# A minibinder for a bacterial flavodoxin domain

The target is a bacterial flavodoxin domain-containing protein, possibly represented here by just one domain. The site is a stretch of helical surface with neighbouring loops.

Target sequence: MKNGMIVYQSKYGAVKKYVHWLQEATGFSSLETPKAKIAEVMDYDTIIFCGGIYASGIAGLSFLKKNTNQLKDKEILIFCVGASAPEEDVVKKLREQNLTGPLKDIPLFYGRGQWQESKMNFFDRNLVKMLRKAAAKKAPHTYDPQTKALMEANGQDCDWTDKKYLGPLVDYLEQGLY

Starting binder, 69 residues: SDDLFRRFLNKIEEEAKSDDKKDKKDKKKAESEEALFEFAELLEELADNDDDNDEVIQFLLAFIDDLFN

Backbone model:
Amino acid sequence: MKNGMIVYQSKYGAVKKYVHWLQEATGFSSLETPKAKIAEVMDYDTIIFCGGIYASGIAGLSFLKKNTNQLKDKEILIFCVGASAPEEDVVKKLREQNLTGPLKDIPLFYGRGQWQESKMNFFDRNLVKMLRKAAAKKAPHTYDPQTKALMEANGQDCDWTDKKYLGPLVDYLEQGLY
Amino acid sequence: SDDLFRRFLNKIEEEAKSDDKKDKKDKKKAESEEALFEFAELLEELADNDDDNDEVIQFLLAFIDDLFN
């Protein structure tokens, strides 16, 4: 696969770091989700969506759903950025919660993000303050992965990003060249 | 209560839309500051409330993954 496009959405920079590393590895062009137009994406055989997966949706998923006919013959991959270190359980849960129905077979890859509390806008900073207060009322061993990461950061900037998390995606692309 | 939770959801949705439309950043700065202070007061009330916090917390945890990217 030599003809690919990276469509991404980044809030505080972690996804952008992965996109930069992925471009170095693949030579693919990139485009932010708000600027992505189906006509431009259709010129590519492989499309990699990079962003977060949330209970309310997946970055780029609505784009996929709206353009199913135009994208049906394309190879689609997702690289997600999240709070916890990647383990088999994390990826499995993300698939079960977010990749259902026609999307169930899309390859999903995952890397740990970063926590830039000093750069957060006023809204996000206050949300984090409230969540940290609420978590402090509970025993640490009961924390889910997002809460663990929130409390682990402890109000400091942390960078858990690592090029190694792209390894499985790059390997998948190289195998798909057959 | 429902009213406090509904006000909170409206503020989260407004902020999420604002982040997606960067060209509106400089628009109505003063009004934005008032809205943010009201939101901060709402969050303090939610954080101090012992009742129903688990449901609100679980809902909000779905949004914090965004903060790691």
């Amino acid at each position: 696969m030599k003809n690919g496009m990276i469509v991404y959405q980044s809030k505080y920079g972690a996804v952008k770091k992965y996109v930069h590393w992925l471009q170095e590895a693949t030579g693919f062009s990139s485009l932010e989700t708000p600027k992505a137009k189906i006509a431009e994406v259709m010129d590519y055989d492989t499309i990699i969506f990079c962003g977060g997966i949330y209970a309310s949706g997946i970055a780029g998923l609505s784009f996929l759903k709206k353009n199913t006919n135009q994208l049906k013959d394309k190879e689609i991959l997702i690289f997600c950025v999240g709070a916890s270190a990647p383990e088999e359980d994390v990826v499995k849960k993300l698939r079960e919660q977010n990749l259902t129905g026609p999307l169930k077979d899309i390859p999903l890859f995952y890397g740990r993000g970063q926590w830039q509390e000093s750069k957060m806008n006023f809204f996000d900073r206050n949300l984090v303050k409230m969540l940290r207060k609420a978590a402090a009322k509970k025993a640490p061993h009961t924390y889910d992965p997002q809460t663990k990461a929130l409390m682990e950061a402890n109000g400091q900037d942390c960078d858990w990003t690592d090029k190694k998390y792209l390894g499985p995606l790059v390997d998948y692309l190289e195998q798909g060249l057959y | 209560s429902d009213d406090l939770f509904r006000r909170f959801l409206n503020k989260i949705e407004e902020e999420a839309k604002s982040d997606d439309k960067k060209d509106k950043k400089d628009k109505k700065k003063a009004e934005s500051e008032e809205a943010l202070f009201e939101f901060a007061e709402l969050l303090e009330e939610l954080a101090d409330n012992d009742d129903d916090n688990d449901e609100v917390i679980q809902f909000l945890l779905a949004f914090i993954d965004d903060l790691f990217n």

All structures and effects come from prediction, and none is confirmed by experiment. Each mutant is built on, and compared with, the best design so far. Changes are always in the binder, and the residues they contact are the target's.

## The binder's helices

The first mutant combines F39W in helix 2 with D65Y in helix 3. The starting design has no reliable pose, so neither old residue has known partners. Predicted engagement of the target wanes, and the added aromatic bulk brings no settled pose.

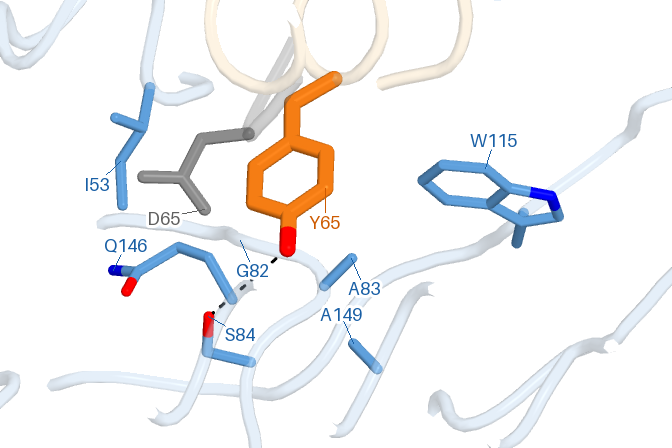
D65Y near target A83 and W115, with the old side chain gray, the new one orange and target residues blue. Only one of the repeated predictions is pictured each time, with dashes for its possible hydrogen bonds; a bond that most other predictions lack is treated as absent in the text.

Next come A40M in helix 2 and L61Y and D65M in helix 3, again without known contacts. Our model estimates diminished binding. The placement stays uncertain, leaving no contacts to explain why.

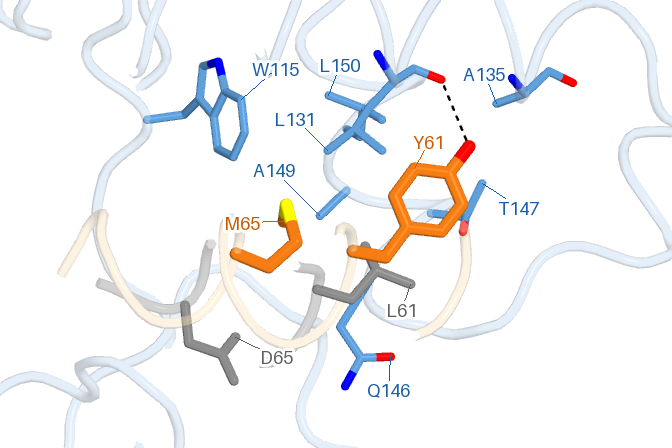
L61Y and D65M near target W115, L131 and Q146.

A62S and D66N alter two helix 3 residues whose partners are also unknown. The pair is predicted to be roughly affinity-neutral. Adding a hydroxyl and removing a charge leaves the pose unresolved.

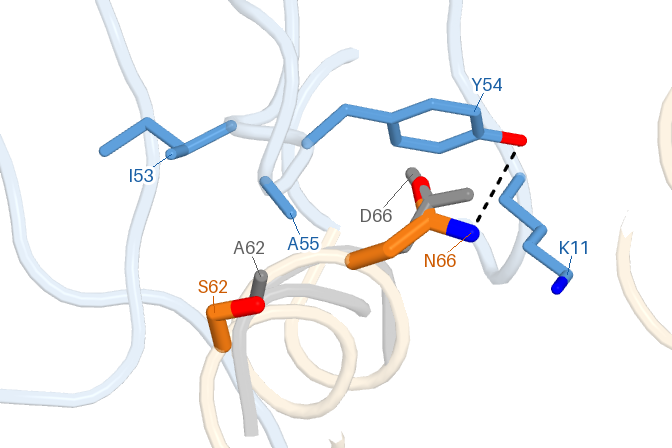
A62S and D66N near target K11, Y54 and A55.

L43I reshapes a helix 2 side chain and D54R reverses a helix 3 charge, both without established contacts. Modelled engagement weakens. With no dependable pose, the cause is unclear.

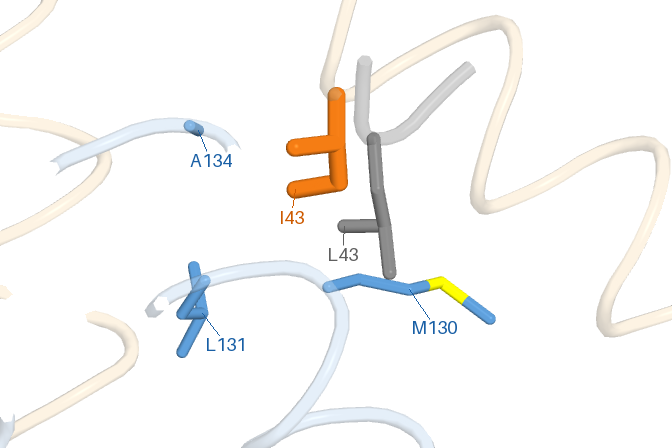
L43I near target M130, L131 and A134, with the old binder laid onto the new pose.

E14K in helix 1 accompanies L61Q in helix 3, and neither old residue has assignable partners. The model estimates boosted binding, making this the best design so far. A defined pose appears: Q61 rests against target L131 and D144 and hydrogen-bonds to D144 and T147, while K14 makes no lasting contact. Glutamine's amide plausibly suits this polar edge, though the lysine may help indirectly.

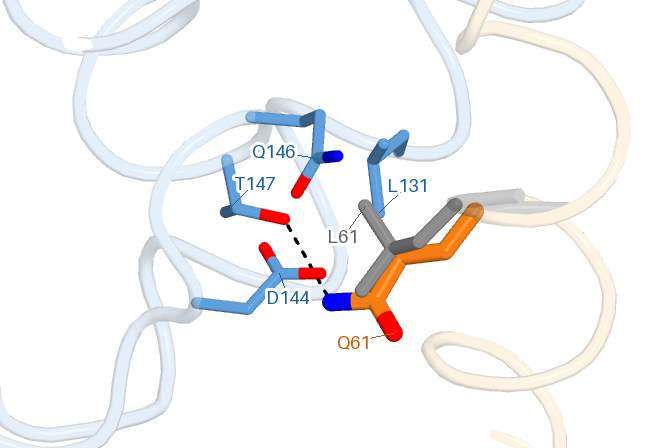
L61Q near target L131, D144 and T147.

## Helix 3 and its neighbours

I57V shortens a residue lying against target L131, A134 and K138. F68Y adds a hydroxyl to a ring among A83, W115, Q146, A149 and W160, where the binder backbone also bonds to Q114. The mutant is predicted to reduce affinity, and its pose becomes unreliable. That largely nonpolar pocket may accommodate a hydroxyl poorly.

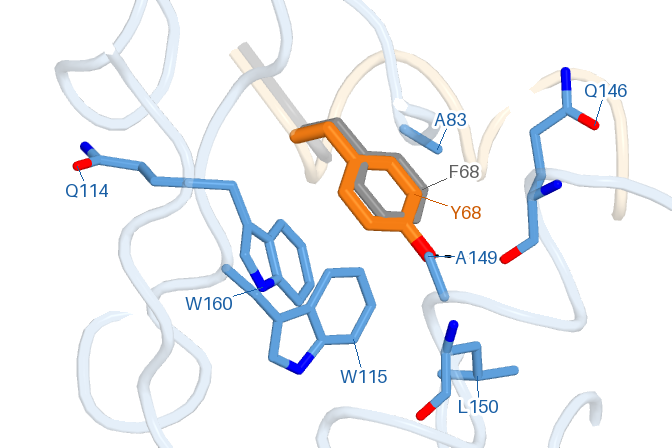
F68Y near target A83, W115 and W160.

I57V returns with N53V, which replaces an asparagine hydrogen-bonded to the backbone of target A134. Predicted engagement persists about unchanged. V57 keeps isoleucine's partners, and V53 leans on K137 and K138, perhaps offsetting the lost bond. This points toward F68Y as the previous mutant's difficulty.

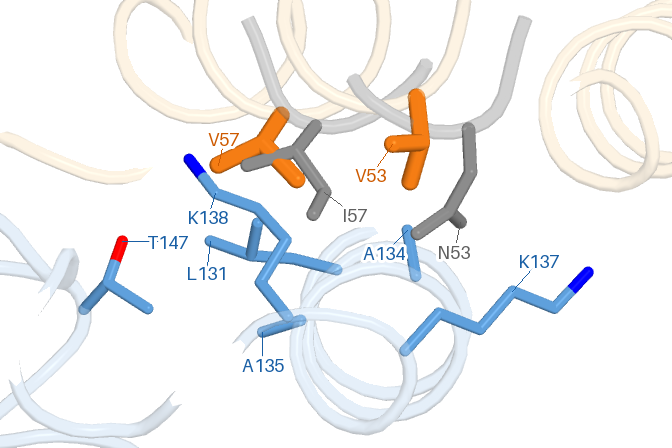
N53V and I57V near target L131, A134, K137 and K138.

A40G and L60P replace helical residues that both touch target M130, with L60 also meeting L131. The model estimates weaker binding, with no trustworthy pose. Glycine and proline both tend to destabilize helices, so either could disrupt this hydrophobic contact.

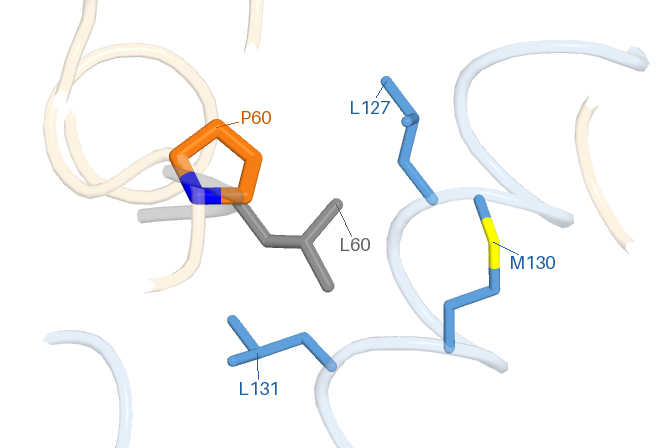
L60P near target L127, M130 and L131, with the mutant laid onto the earlier design's pose.

The next mutant carries E44D, D65L and N69R. Binder E44 forms a salt bridge with target K133, D65 touches Y54 and bonds to the backbone of A55, and the terminal N69 makes backbone hydrogen bonds with S10, K11, Y12 and A14. The combination is computed to lower affinity, and the pose is lost. A shorter acid, a missing hydrogen bond or a crowded terminus could each contribute.

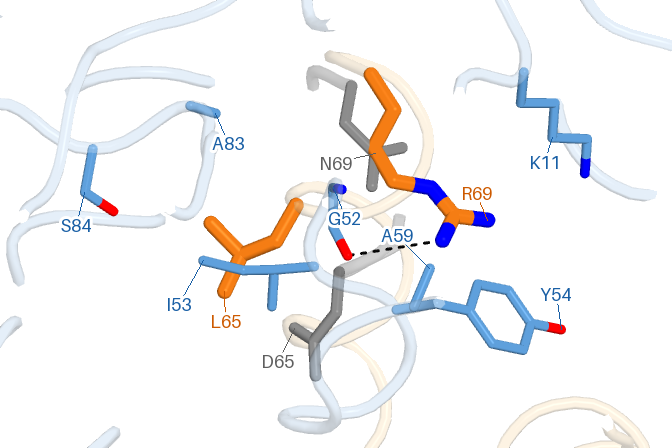
D65L and N69R near target K11, G52 and Y54.

Q61Y and D65L replace the glutamine bonded to target D144 and T147 and the aspartate bonded to A55. Predicted engagement falls sharply, and no clear pose remains. Losing both sets of polar contacts is a likely cause, but their shares cannot be separated.

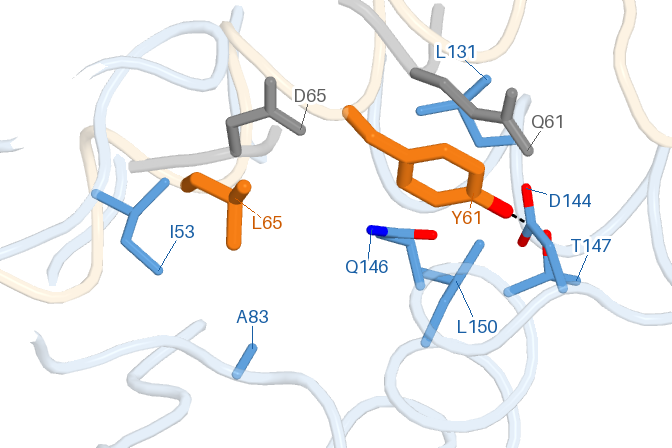
Q61Y and D65L near target I53, D144 and T147.

L36Q changes a helix 2 leucine touching target F122 and N126, while N69T changes the terminal residue held by the S10–A14 loop. The model estimates essentially unchanged binding. Q36 retains F122, and T69 keeps similar backbone bonds, which need no particular side chain. The pose shifts, trading contacts at M130 and K133 for others at F123 and N126, perhaps evenly.

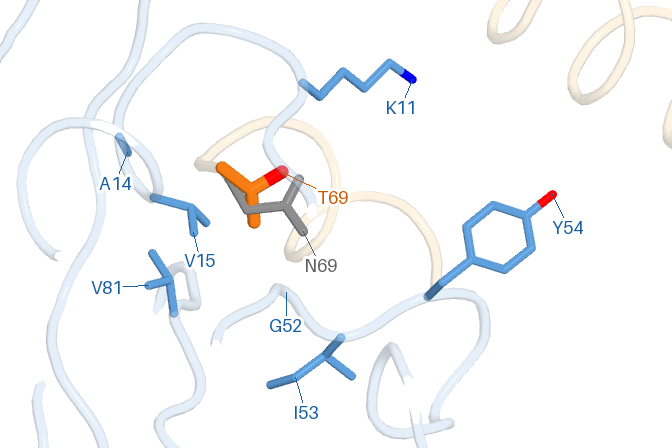
N69T near target K11, A14 and V15.

## The target surface from W115 to K137

I64V removes one carbon from a helix 3 residue touching target L131 and Q146. It is predicted to enhance affinity and is carried forward. V64 meets W115, L127 and L131, and binder S32 now reaches F123. The smaller side chain probably lets the helix settle better against this hydrophobic patch.

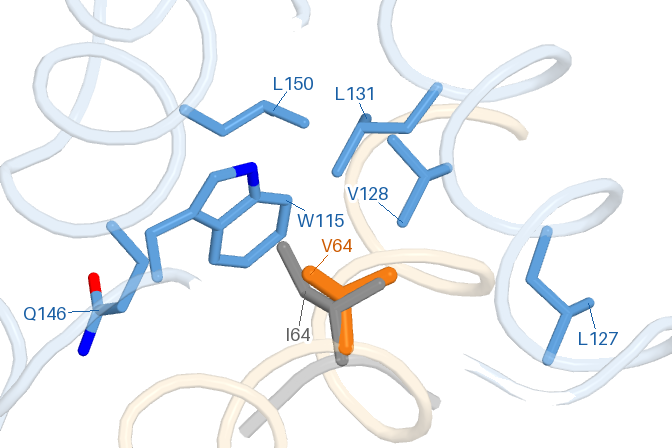
I64V near target W115, L127 and L131.

L67V and F68R alter the end of helix 3. Binder L67 contacts target K11, Y12, W115, M120 and D124, while F68 occupies the pocket by A83, W115 and W160. Modelled engagement drops steeply, leaving no reliable pose. Burying arginine's charge there would be costly, and valine may be too short to reach leucine's partners.

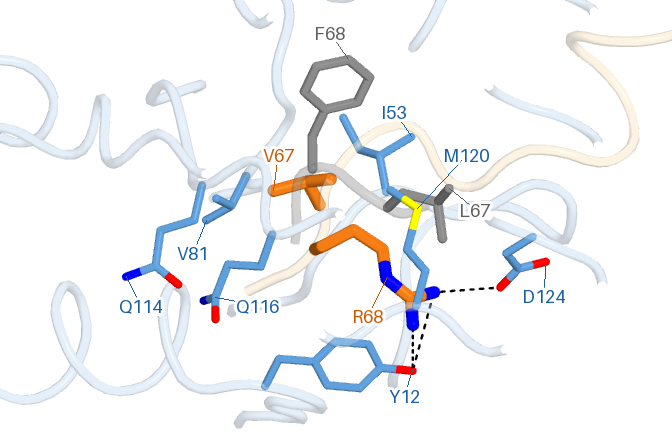
L67V and F68R near target Y12, M120 and D124.

A47L enlarges a helix 2 alanine whose backbone hydrogen-bonds to target K137. The model estimates reduced binding, and the placement becomes uncertain. Leucine could offer the same backbone bond, so its bulk is the likelier problem.

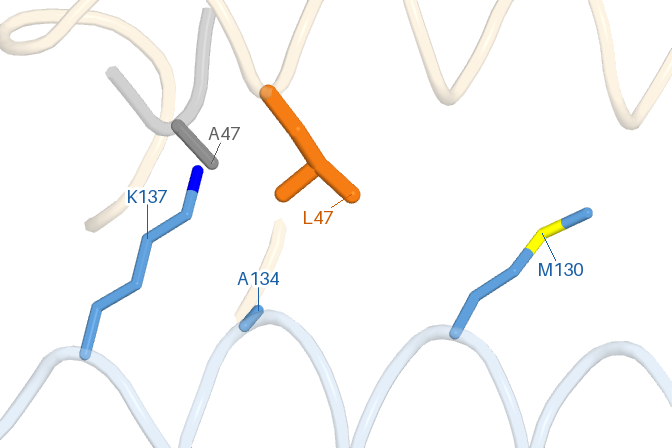
A47L near target M130, A134 and K137.

F39L, L43F and L67K arrive together. Binder F39 has no consistent partner, L43 only grazes target M130, and L67 lies beside M120 and the acidic D124. The predicted affinity gain is large, and this becomes the best design so far. L39 meets F123, F43 spreads across M130, K133 and A134, and K67 forms a salt bridge with D124. Binder I12 and L60 also reach L127, although Q61 loses its bond to D144. Broader packing and charge pairing probably both help, but no change is tested alone.

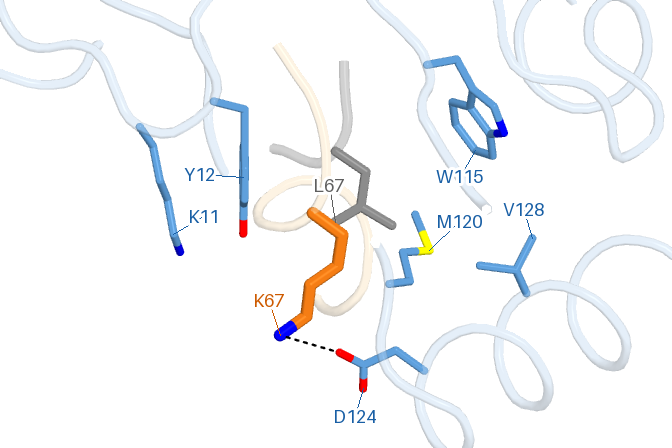
L67K near target W115, M120 and D124.

F63Y and F68Y add hydroxyls to rings touching target L127 and target A83 and W115, respectively. Predicted engagement intensifies, and both changes are kept. Each tyrosine hydrogen-bonds to D124. Y63 retains L127, while Y68 now lies against Y12 and M120. F68Y belonged to a poorer mutant earlier, so its value may depend on surrounding changes that let the hydroxyl find a partner.

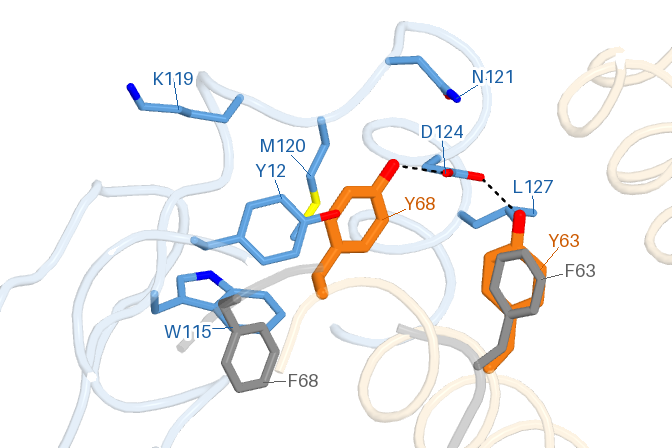
F63Y and F68Y near target Y12, M120, D124 and L127.

K29Y replaces a helix 2 lysine resting on target F122. The model estimates about the same binding, so the change is not kept. Y29 also touches F122, and binder D66 gains a bond to the backbone of A55. The ring apparently offers little beyond lysine's hydrocarbon chain.

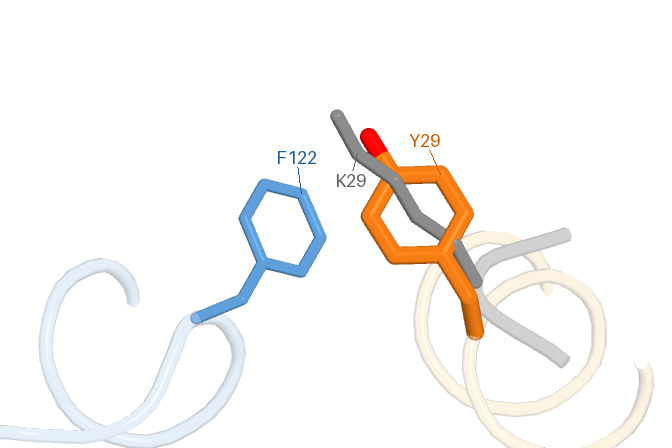
K29Y beside target F122.

## The whole interface

The best design overall carries E14K, F39L, L43F, L61Q, F63Y, I64V, L67K and F68Y. It has a confidently modelled interface and is predicted to bind far better than the start.

Final sequence: SDDLFRRFLNKIEKEAKSDDKKDKKDKKKAESEEALFELAELFEELADNDDDNDEVIQFLQAYVDDKYN

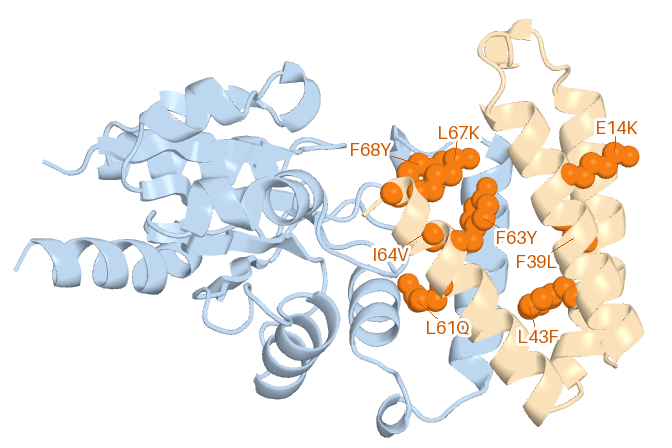
The final complex, with the target pale blue, the binder pale orange and side chains that differ from the start as orange spheres.

The predictions favor nonpolar coverage of target F122, F123, L127, M130, L131 and A134, supplied by binder I12, L36, L39, F43, I57 and L60. Size matters: valine is preferred to isoleucine at 64, near target W115, and alanine to leucine at 47.

They also favor polar partners around that patch. Target D124 takes a salt bridge from binder K67 and hydrogen bonds from Y63 and Y68. Binder Q61 bonds to target T147, and D54 pairs with K138. Binder positions 29, 53 and 69 seem more tolerant.

The predictions argue against bulk at binder 47 and, with less certainty because these changes came in groups, against helix breakers at 40 and 60, tyrosine at 61, hydrophobic replacements for D65, and arginine at 68.